# Reading the interface between a nanobody and a Roseimaritima protein

The binder, a nanobody, covers a mostly helical surface of a periplasmic protein from Roseimaritima, where charged side chains flank a nonpolar patch. All structures and binding effects here are computed, and only experiments could confirm them.

Target sequence: MPQLSLDECVSASLLRVCGADVVRDVRCESHEGKVTLTGSVSNREDLAMCGTVARTVPNVRSVDNQLTVADEA

Starting binder: QVQLVESGGGVVQAGGSLRLSCAASGSIFRILLMAWYRQAPGNVRRLVAAITSRDRILNYEDSVRGRFTISRDNAENTVSLQMNSLKPEDTAIYYCNVDYDDRRNRKEYESWGQGTQVTVSS

The two are predicted to dock like this:
């Protein structure tokens, strides 16, 4: 049986470490070890946290953090 | 741009302690996250611990749990790593990492220090 893909591994790690409320609107895609995060989070600390967690996942070579903050006040 | 100045590394006997420090300076609007990584010979760089601007701590390595403490000083834009009960397997180059905002465009930026060697002899 196939193992999880890289983007699935990153998504699982984000959910586990950051929590469902933080990553509810976060999407993850990967291409040749580059992980791209899109969607939105509630604040900039959560934005930075998601980027850091993604960088810790095995086989991630780089992270392109394109998340936005949903509350732009 | 942000410059990182690391200090506190060195050679220490097993069971000893070291305190690493990293000060961020330059045009900083807001620091989002500060972290320590380490890279042992022949291995990839791995997160040791990180701390957010609201003092949320991310500790990833079980082997350092209870021995290492990350802290930050917002007034000095400094992150520290207190390393107690050091073991030979803690030998590595330790890197400071900072995620920060720029005032003008609100983009996330990242800076790395040059690294500081920690060597724990048995």
């Amino acid at each position: 049986m196939p193992q999880l893909s890289l983007d699935e591994c990153v998504s699982a790690s984000l959910l586990r470490v950051c929590g469902a409320d933080v990553v509810r609107d976060v999407r993850c895609e990967s291409h040749e070890g580059k992980v791209t995060l899109t969607g939105s989070v509630s604040n900039r600390e959560d934005l930075a946290m998601c980027g850091t967690v993604a960088r810790t996942v095995p086989n991630v070579r780089s992270v392109d953090n394109q998340l936005t903050v949903a509350d732009e006040a | 741009q942000v410059q990182l100045v690391e200090s506190g590394g060195g050679v220490v006997q097993a069971g000893g302690s070291l305190r690493l420090s990293c000060a961020a300076s330059g045009s900083i609007f807001r620091i989002l996250l500060m972290a320590w990584y380490r890279q042992a010979p022949g291995n990839v760089r791995r997160l040791v611990a990180a701390i957010t601007s609201r003092d949320r701590i991310l500790n990833y390595e079980d082997s350092v749990r209870g021995r290492f403490t990350i802290s930050r000083d917002n007034a000095e834009n400094t992150v520290s790593l207190q390393m107690n009960s050091l073991k030979p397997e803690d030998t590595a180059i330790y890197y400071c990492n900072v995620d920060y905002d720029d005032r003008r465009n609100r983009k996330e930026y990242e800076s790395w220090g040059q690294g500081t060697q920690v060597t724990v002899s048995s």

Numbering runs sequentially along each chain, without antibody conventions. Every change is in the binder, and each mutant is compared with the parent, the best design so far.

## R to N at position 54

Does this CDR2 change leave affinity intact?

Prediction: Affinity actually increases, and the mutant becomes the parent. Arginine forms a salt bridge with target E45, whereas the shorter, neutral asparagine simply rests against it. The contacts do not explain why that trade helps.

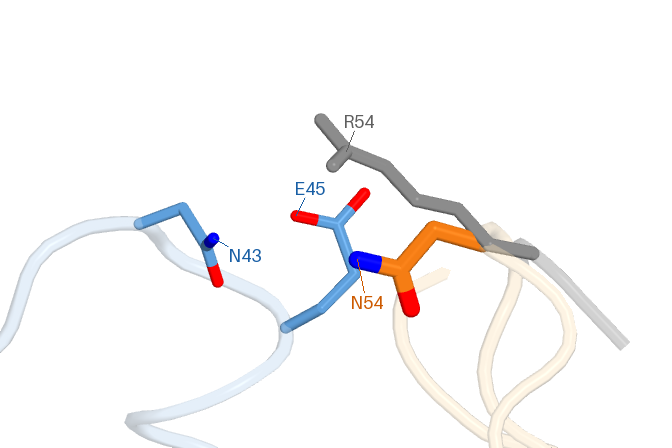
R to N at position 54 near target N43 and E45, with the old side chain gray, the new orange and the target blue. The close-ups each come from a single predicted structure, whose polar contacts are dashed; the text counts only contacts that most of the models share.

## K to Q at position 107

Is this CDR3 change a gain-of-affinity substitution?

Prediction: No, affinity is essentially unchanged, and the parent stays. Both side chains only graze target R44, so the charge here seems to matter little.

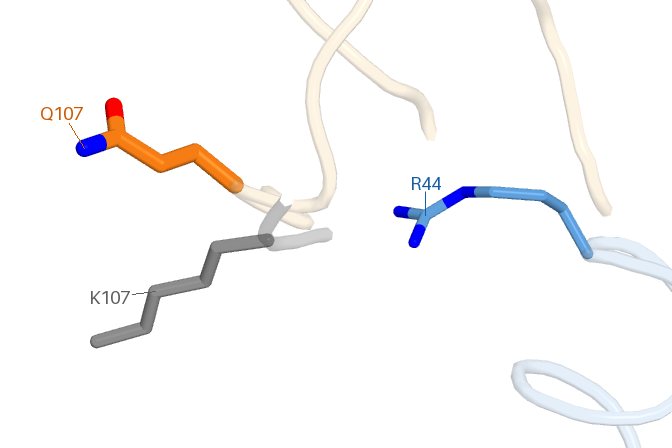
K to Q at position 107, beside target R44.

## R to S at position 56

Does this CDR2 mutant hold onto the target as well as before?

Prediction: No, it holds far less well and is dropped. Arginine hydrogen-bonds to the backbone of target C18 and lies against target M49. Serine is probably too short for either, although the mutant has no reliable pose to inspect.

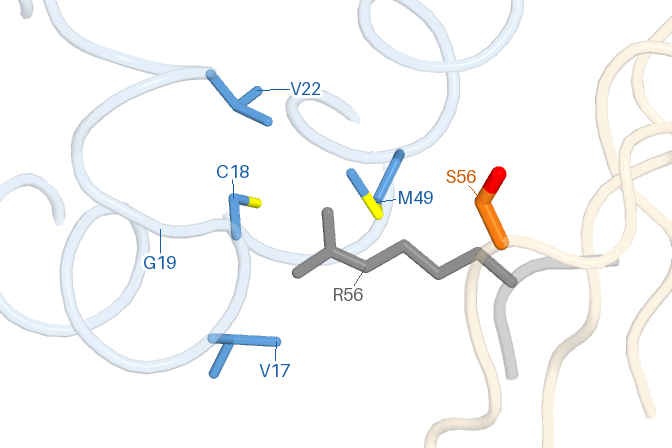
R to S at position 56, overlaid on the parent's pose near target C18 and M49.

## I to M at position 57, L to I at 58, D to I at 99, R to E at 104

Is it correct to say that this mutant outperforms the parent?

Prediction: Yes, and all four changes carry forward. In CDR2, position 57 goes from no stable contact to touching target C18, D46 and M49, while 58 eases away from M49. In CDR3, position 99 trades a salt bridge with target R55 for packing against target A48, and 104 stays out of contact.

Binder Y37 gains a hydrogen bond to target R55, while binder Y60 loses its contacts with target T56. Better nonpolar coverage may explain the gain, but no single change can be credited.

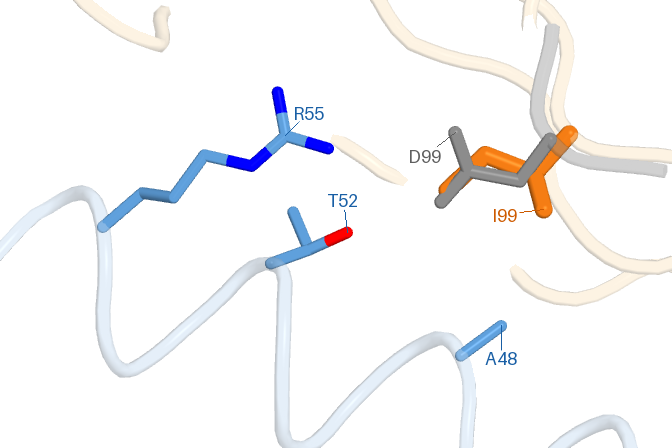
D to I at position 99, near target A48, T52 and R55.

## L to F at position 33, N to R at 54, K to I at 107, E to V at 108

If I introduce these changes, does binding go down?

Prediction: Yes, steeply, so the parent stays. No dependable pose emerges. In the parent, CDR1's L33 sits against target A48 and M49, where a ring might crowd the fit. However, position 54 also reverts to the less favored arginine, and both CDR3 changes could contribute.

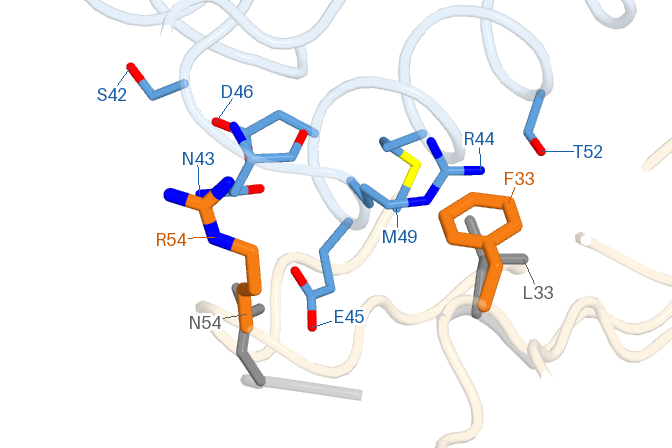
L to F at position 33 and N to R at 54, overlaid on the parent's pose near target E45 and M49.

## L to Y at position 32

Would this CDR1 change hurt how the binder sticks?

Prediction: No, there is likely no real effect, and leucine stays. Tyrosine keeps the packing against target R44 and E45 and adds a hydrogen bond to R44, but loses target A48. Binder R30 gains a salt bridge with target E45. Gains and losses may cancel.

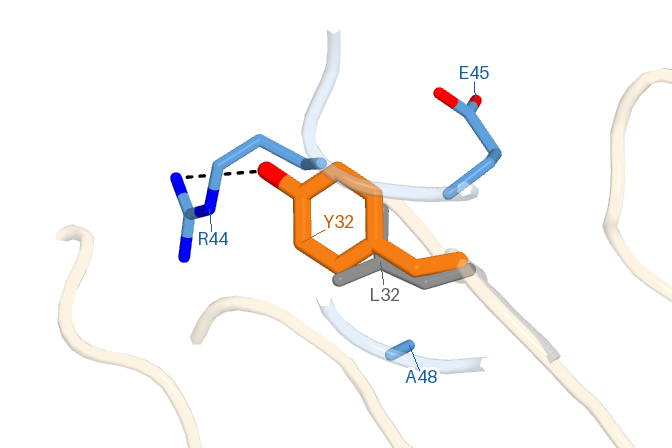
L to Y at position 32, near target R44, E45 and A48.

## R to G at position 30

Does this CDR1 change leave affinity intact?

Prediction: Yes, and the parent stays. Glycine removes a positive charge near target R44 and makes no lasting contact, so that repulsion appears to cost little.

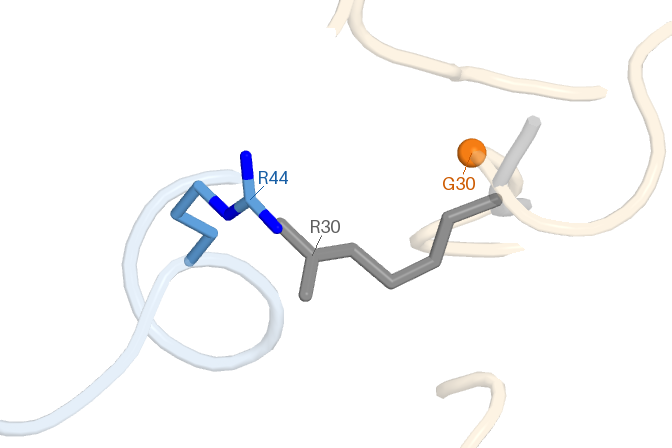
R to G at position 30, near target R44.

## M to I at position 57, I to V at 99, D to E at 101, E to L at 108

Is this a gain-of-affinity combination?

Prediction: No, affinity is about the same, and none is kept. Position 57 loses its contacts, while binder R56 picks up target C18 and M49. V99 still touches target A48, E101 preserves the salt bridge with target R44, and position 108 shifts from target L47 to R44. Opposing effects could be hidden here.

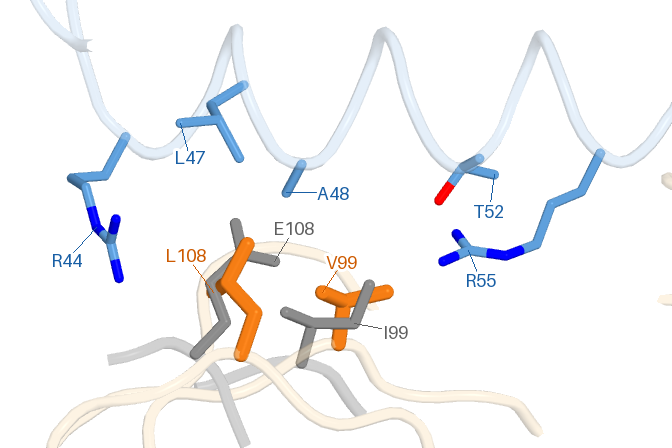
E to L at position 108 and I to V at 99, near target R44, L47 and A48.

## N to E at position 59

Does this CDR2 mutant hold on as well as before?

Prediction: Yes, about as well, so asparagine stays. Glutamate still touches target V17 and gains a salt bridge with target R16, but loses target M49, apparently an even trade.

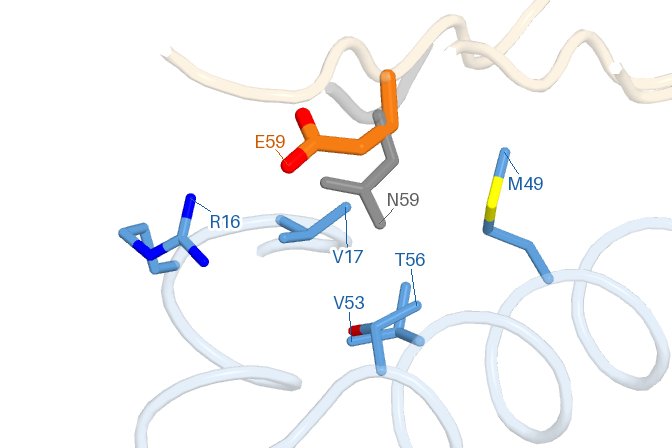
N to E at position 59, near target R16, V17 and M49.

## E to L at position 108

Is it correct to say that this CDR3 change alone outperforms the parent?

Prediction: Yes, and the mutant becomes the parent. Glutamate touches target L47, whereas leucine covers both L47 and A48, plausibly suiting these nonpolar residues better than a charge does. Binder R56 also gains a salt bridge with target D46, while binder M57 loses target C18 and D46.

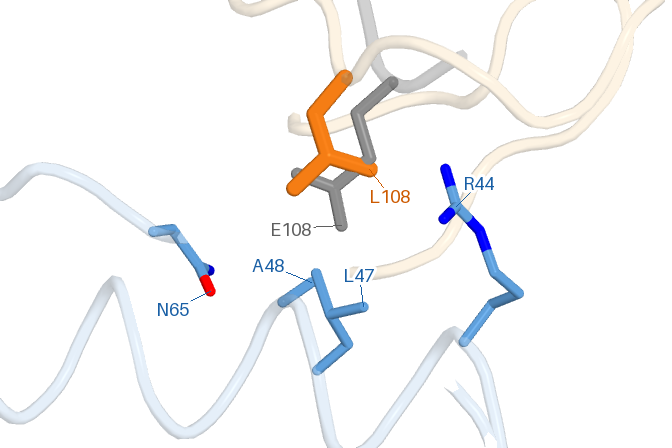
E to L at position 108, near target R44, L47 and A48.

## L to Y at position 32, S to F at 53, D to G at 55

If I introduce these changes, does binding go down?

Prediction: No, it goes up, and all three carry forward. Y32 lies against target R44 and E45, giving up A48. In CDR2, position 53 only brushes target E45 and 55 makes no stable contact, before or after. Binder R30 now pairs with target E45, while binder R56 loses target D46 and M49. Tyrosine alone was neutral in an earlier parent, so the source of the gain is unclear.

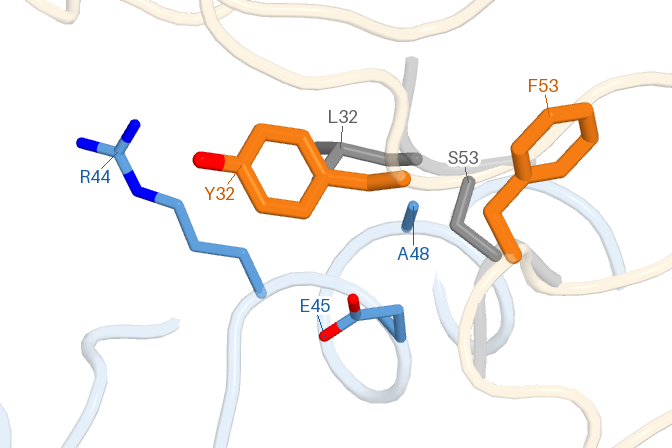
L to Y at position 32 and S to F at 53, near target R44, E45 and A48.

## Y to N at position 32, N to H at 54, N to F at 59, D to K at 101

Would these changes hurt how the binder sticks?

Prediction: Yes, severely, and the parent stays. N32 loses target R44, H54 only skims target E45, and F59 keeps target V17 and M49. K101 replaces a salt bridge to target R44 with a like charge, a plausible cause that is not tested alone.

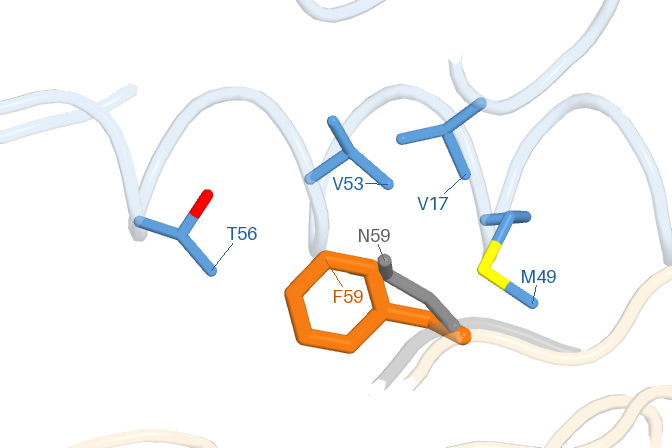
N to F at position 59, near target V17 and M49.

## Y to L at position 100

Does this CDR3 change leave affinity intact?

Prediction: No, affinity drops sharply, so tyrosine stays. Neither side chain steadily touches the target, yet binder R30 loses its salt bridge with target E45. Tyrosine may support the shape of the binding loops.

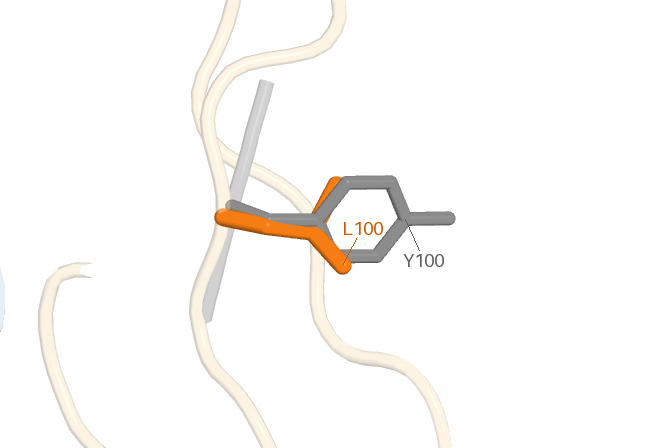
Y to L at position 100, with no target residue close enough to draw.

## Y to R at position 32

Is this a gain-of-affinity substitution?

Prediction: No, it greatly reduces affinity and is dropped. The mutant has no trustworthy pose. Leucine and tyrosine both lie against target R44, so a positive charge here may be repelled, despite nearby target E45.

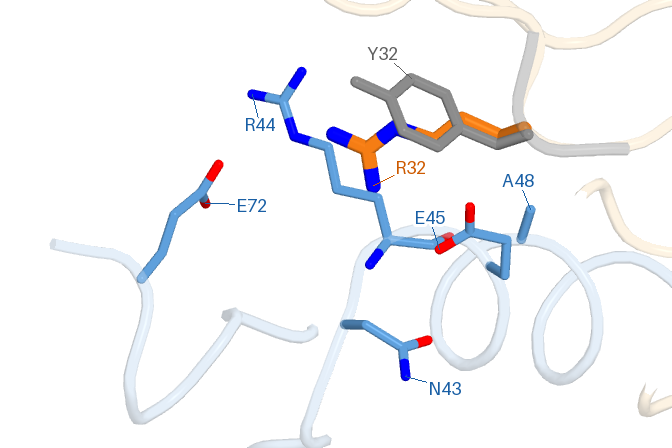
Y to R at position 32, overlaid on the parent's pose near target R44 and E45.

## M to N at position 57

Does this mutant hold on as well as before?

Prediction: Yes, about as well, and methionine stays. Asparagine loses target C18 and D46 but keeps M49 and hydrogen-bonds to the backbone of target V17, which may compensate.

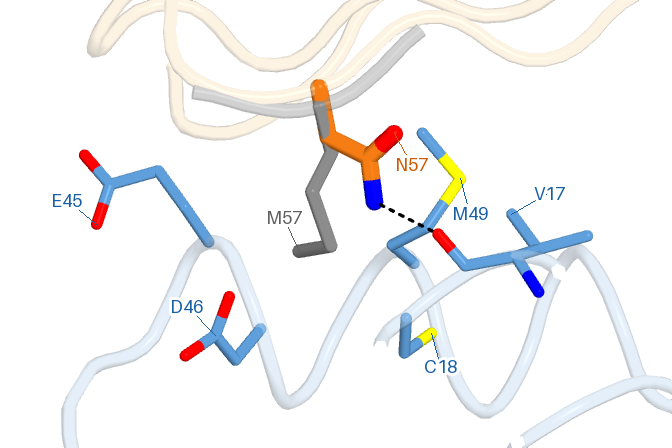
M to N at position 57, near target V17, C18 and M49.

## A to L at position 50, I to Y at 51, R to Q at 106, L to V at 108

Is it correct to say that this mutant outperforms the parent?

Prediction: No, it falls far short, with no convincing pose, and is dropped. Larger CDR2 side chains might crowd target M49. In CDR3, the changes also disturb R106, which makes a backbone hydrogen bond with target R44, and L108, which now rests against R44. Their effects cannot be separated.

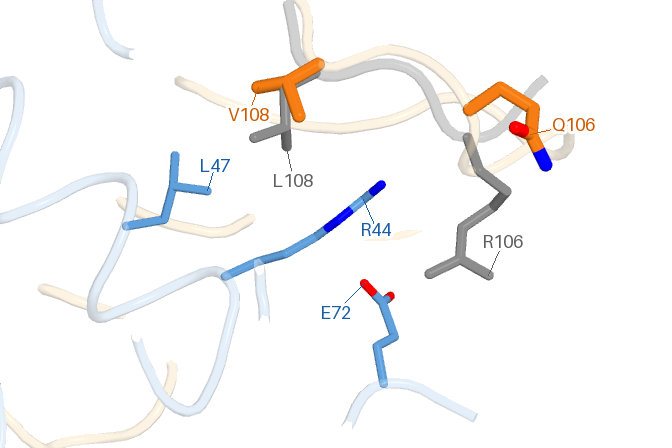
R to Q at position 106 and L to V at 108, overlaid on the parent's pose near target R44 and L47.

## I to T at position 99

If I introduce this change, does binding go down?

Prediction: Yes, it drops, so isoleucine stays. Both residues touch target A48, but threonine's hydroxyl probably suits that methyl group less well than a hydrocarbon does.

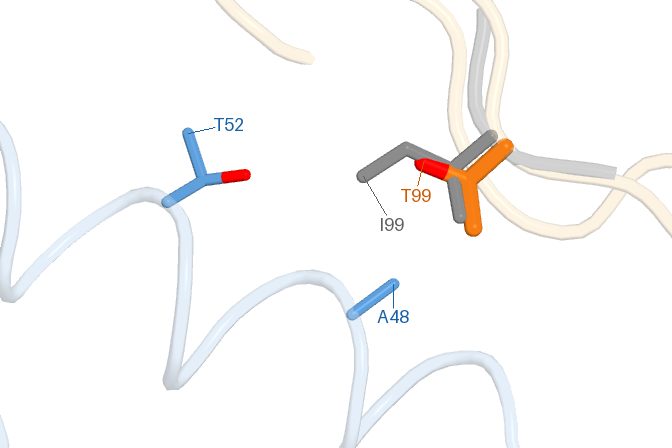
I to T at position 99, near target A48 and T52.

## L to W at position 33, I to V at 51, I to F at 99, D to S at 101

Would these changes hurt how the binder sticks?

Prediction: Yes, greatly, and the parent stays. The pose is uncertain. Two bulky rings replace side chains that touch target A48, and serine cannot form the salt bridge with target R44. Either could explain the loss.

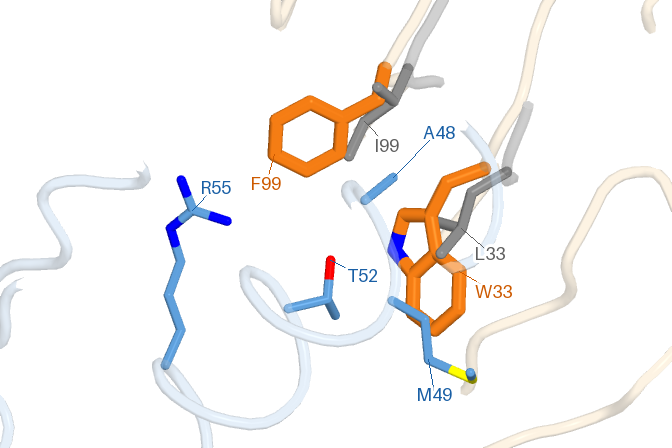
L to W at position 33 and I to F at 99, near target A48 and M49.

## L to F at position 33, I to S at 58, D to E at 101

Do these changes leave affinity intact?

Prediction: No, affinity falls steeply, no reliable pose emerges, and the parent stays. E101 was tolerated in an earlier combination, and I58 only grazes target M49. Suspicion falls on the ring at 33, although it is never tested alone.

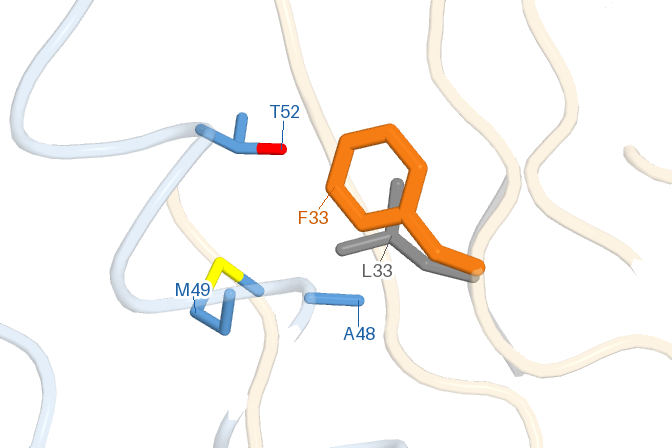
L to F at position 33, overlaid on the parent's pose near target A48, M49 and T52.

## The resulting design

The best design overall is the mutant that adds Y32, F53 and G55, inheriting N54, M57, I58, I99, E104 and L108. It has a confidently modelled interface and is predicted to bind far better than the starting binder.

Final binder: QVQLVESGGGVVQAGGSLRLSCAASGSIFRIYLMAWYRQAPGNVRRLVAAITFNGRMINYEDSVRGRFTISRDNAENTVSLQMNSLKPEDTAIYYCNVIYDDRENRKLYESWGQGTQVTVSS

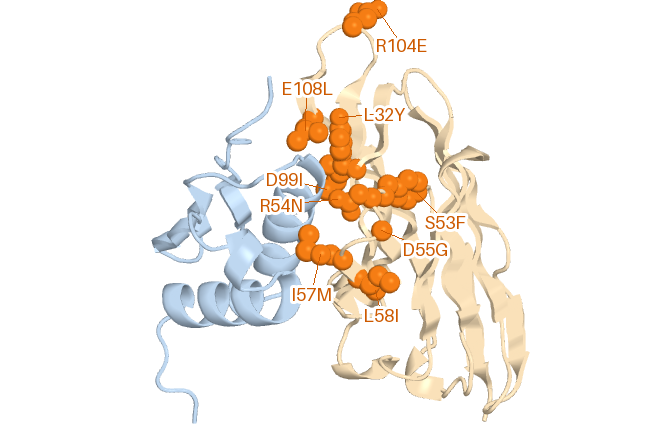
The final complex, with the target pale blue, the binder pale orange and the changed side chains as orange spheres.

## What this target wants

The predictions favor aliphatic side chains around target A48 and M49: leucine at binder position 33 and isoleucine at 99, with leucine at nearby 108. Binder A50, M57 and N59 also cover target M49, though 57 and 59 tolerate some variation.

Around that patch, the favored design offers an acid at 101 for target R44, and Y37 and E110 for target R55. Target E45 meets an uncharged Y32 and N54, along with R30. Binder R56 and Y100 are worth keeping even without steady target contacts, and an extra salt bridge does not guarantee a predicted gain.

The predictions disfavor arginine at 32, serine at 56, threonine at 99 and leucine at 100. On weaker evidence from combined changes, they also argue against aromatic rings at 33 and against losing the negative charge at 101.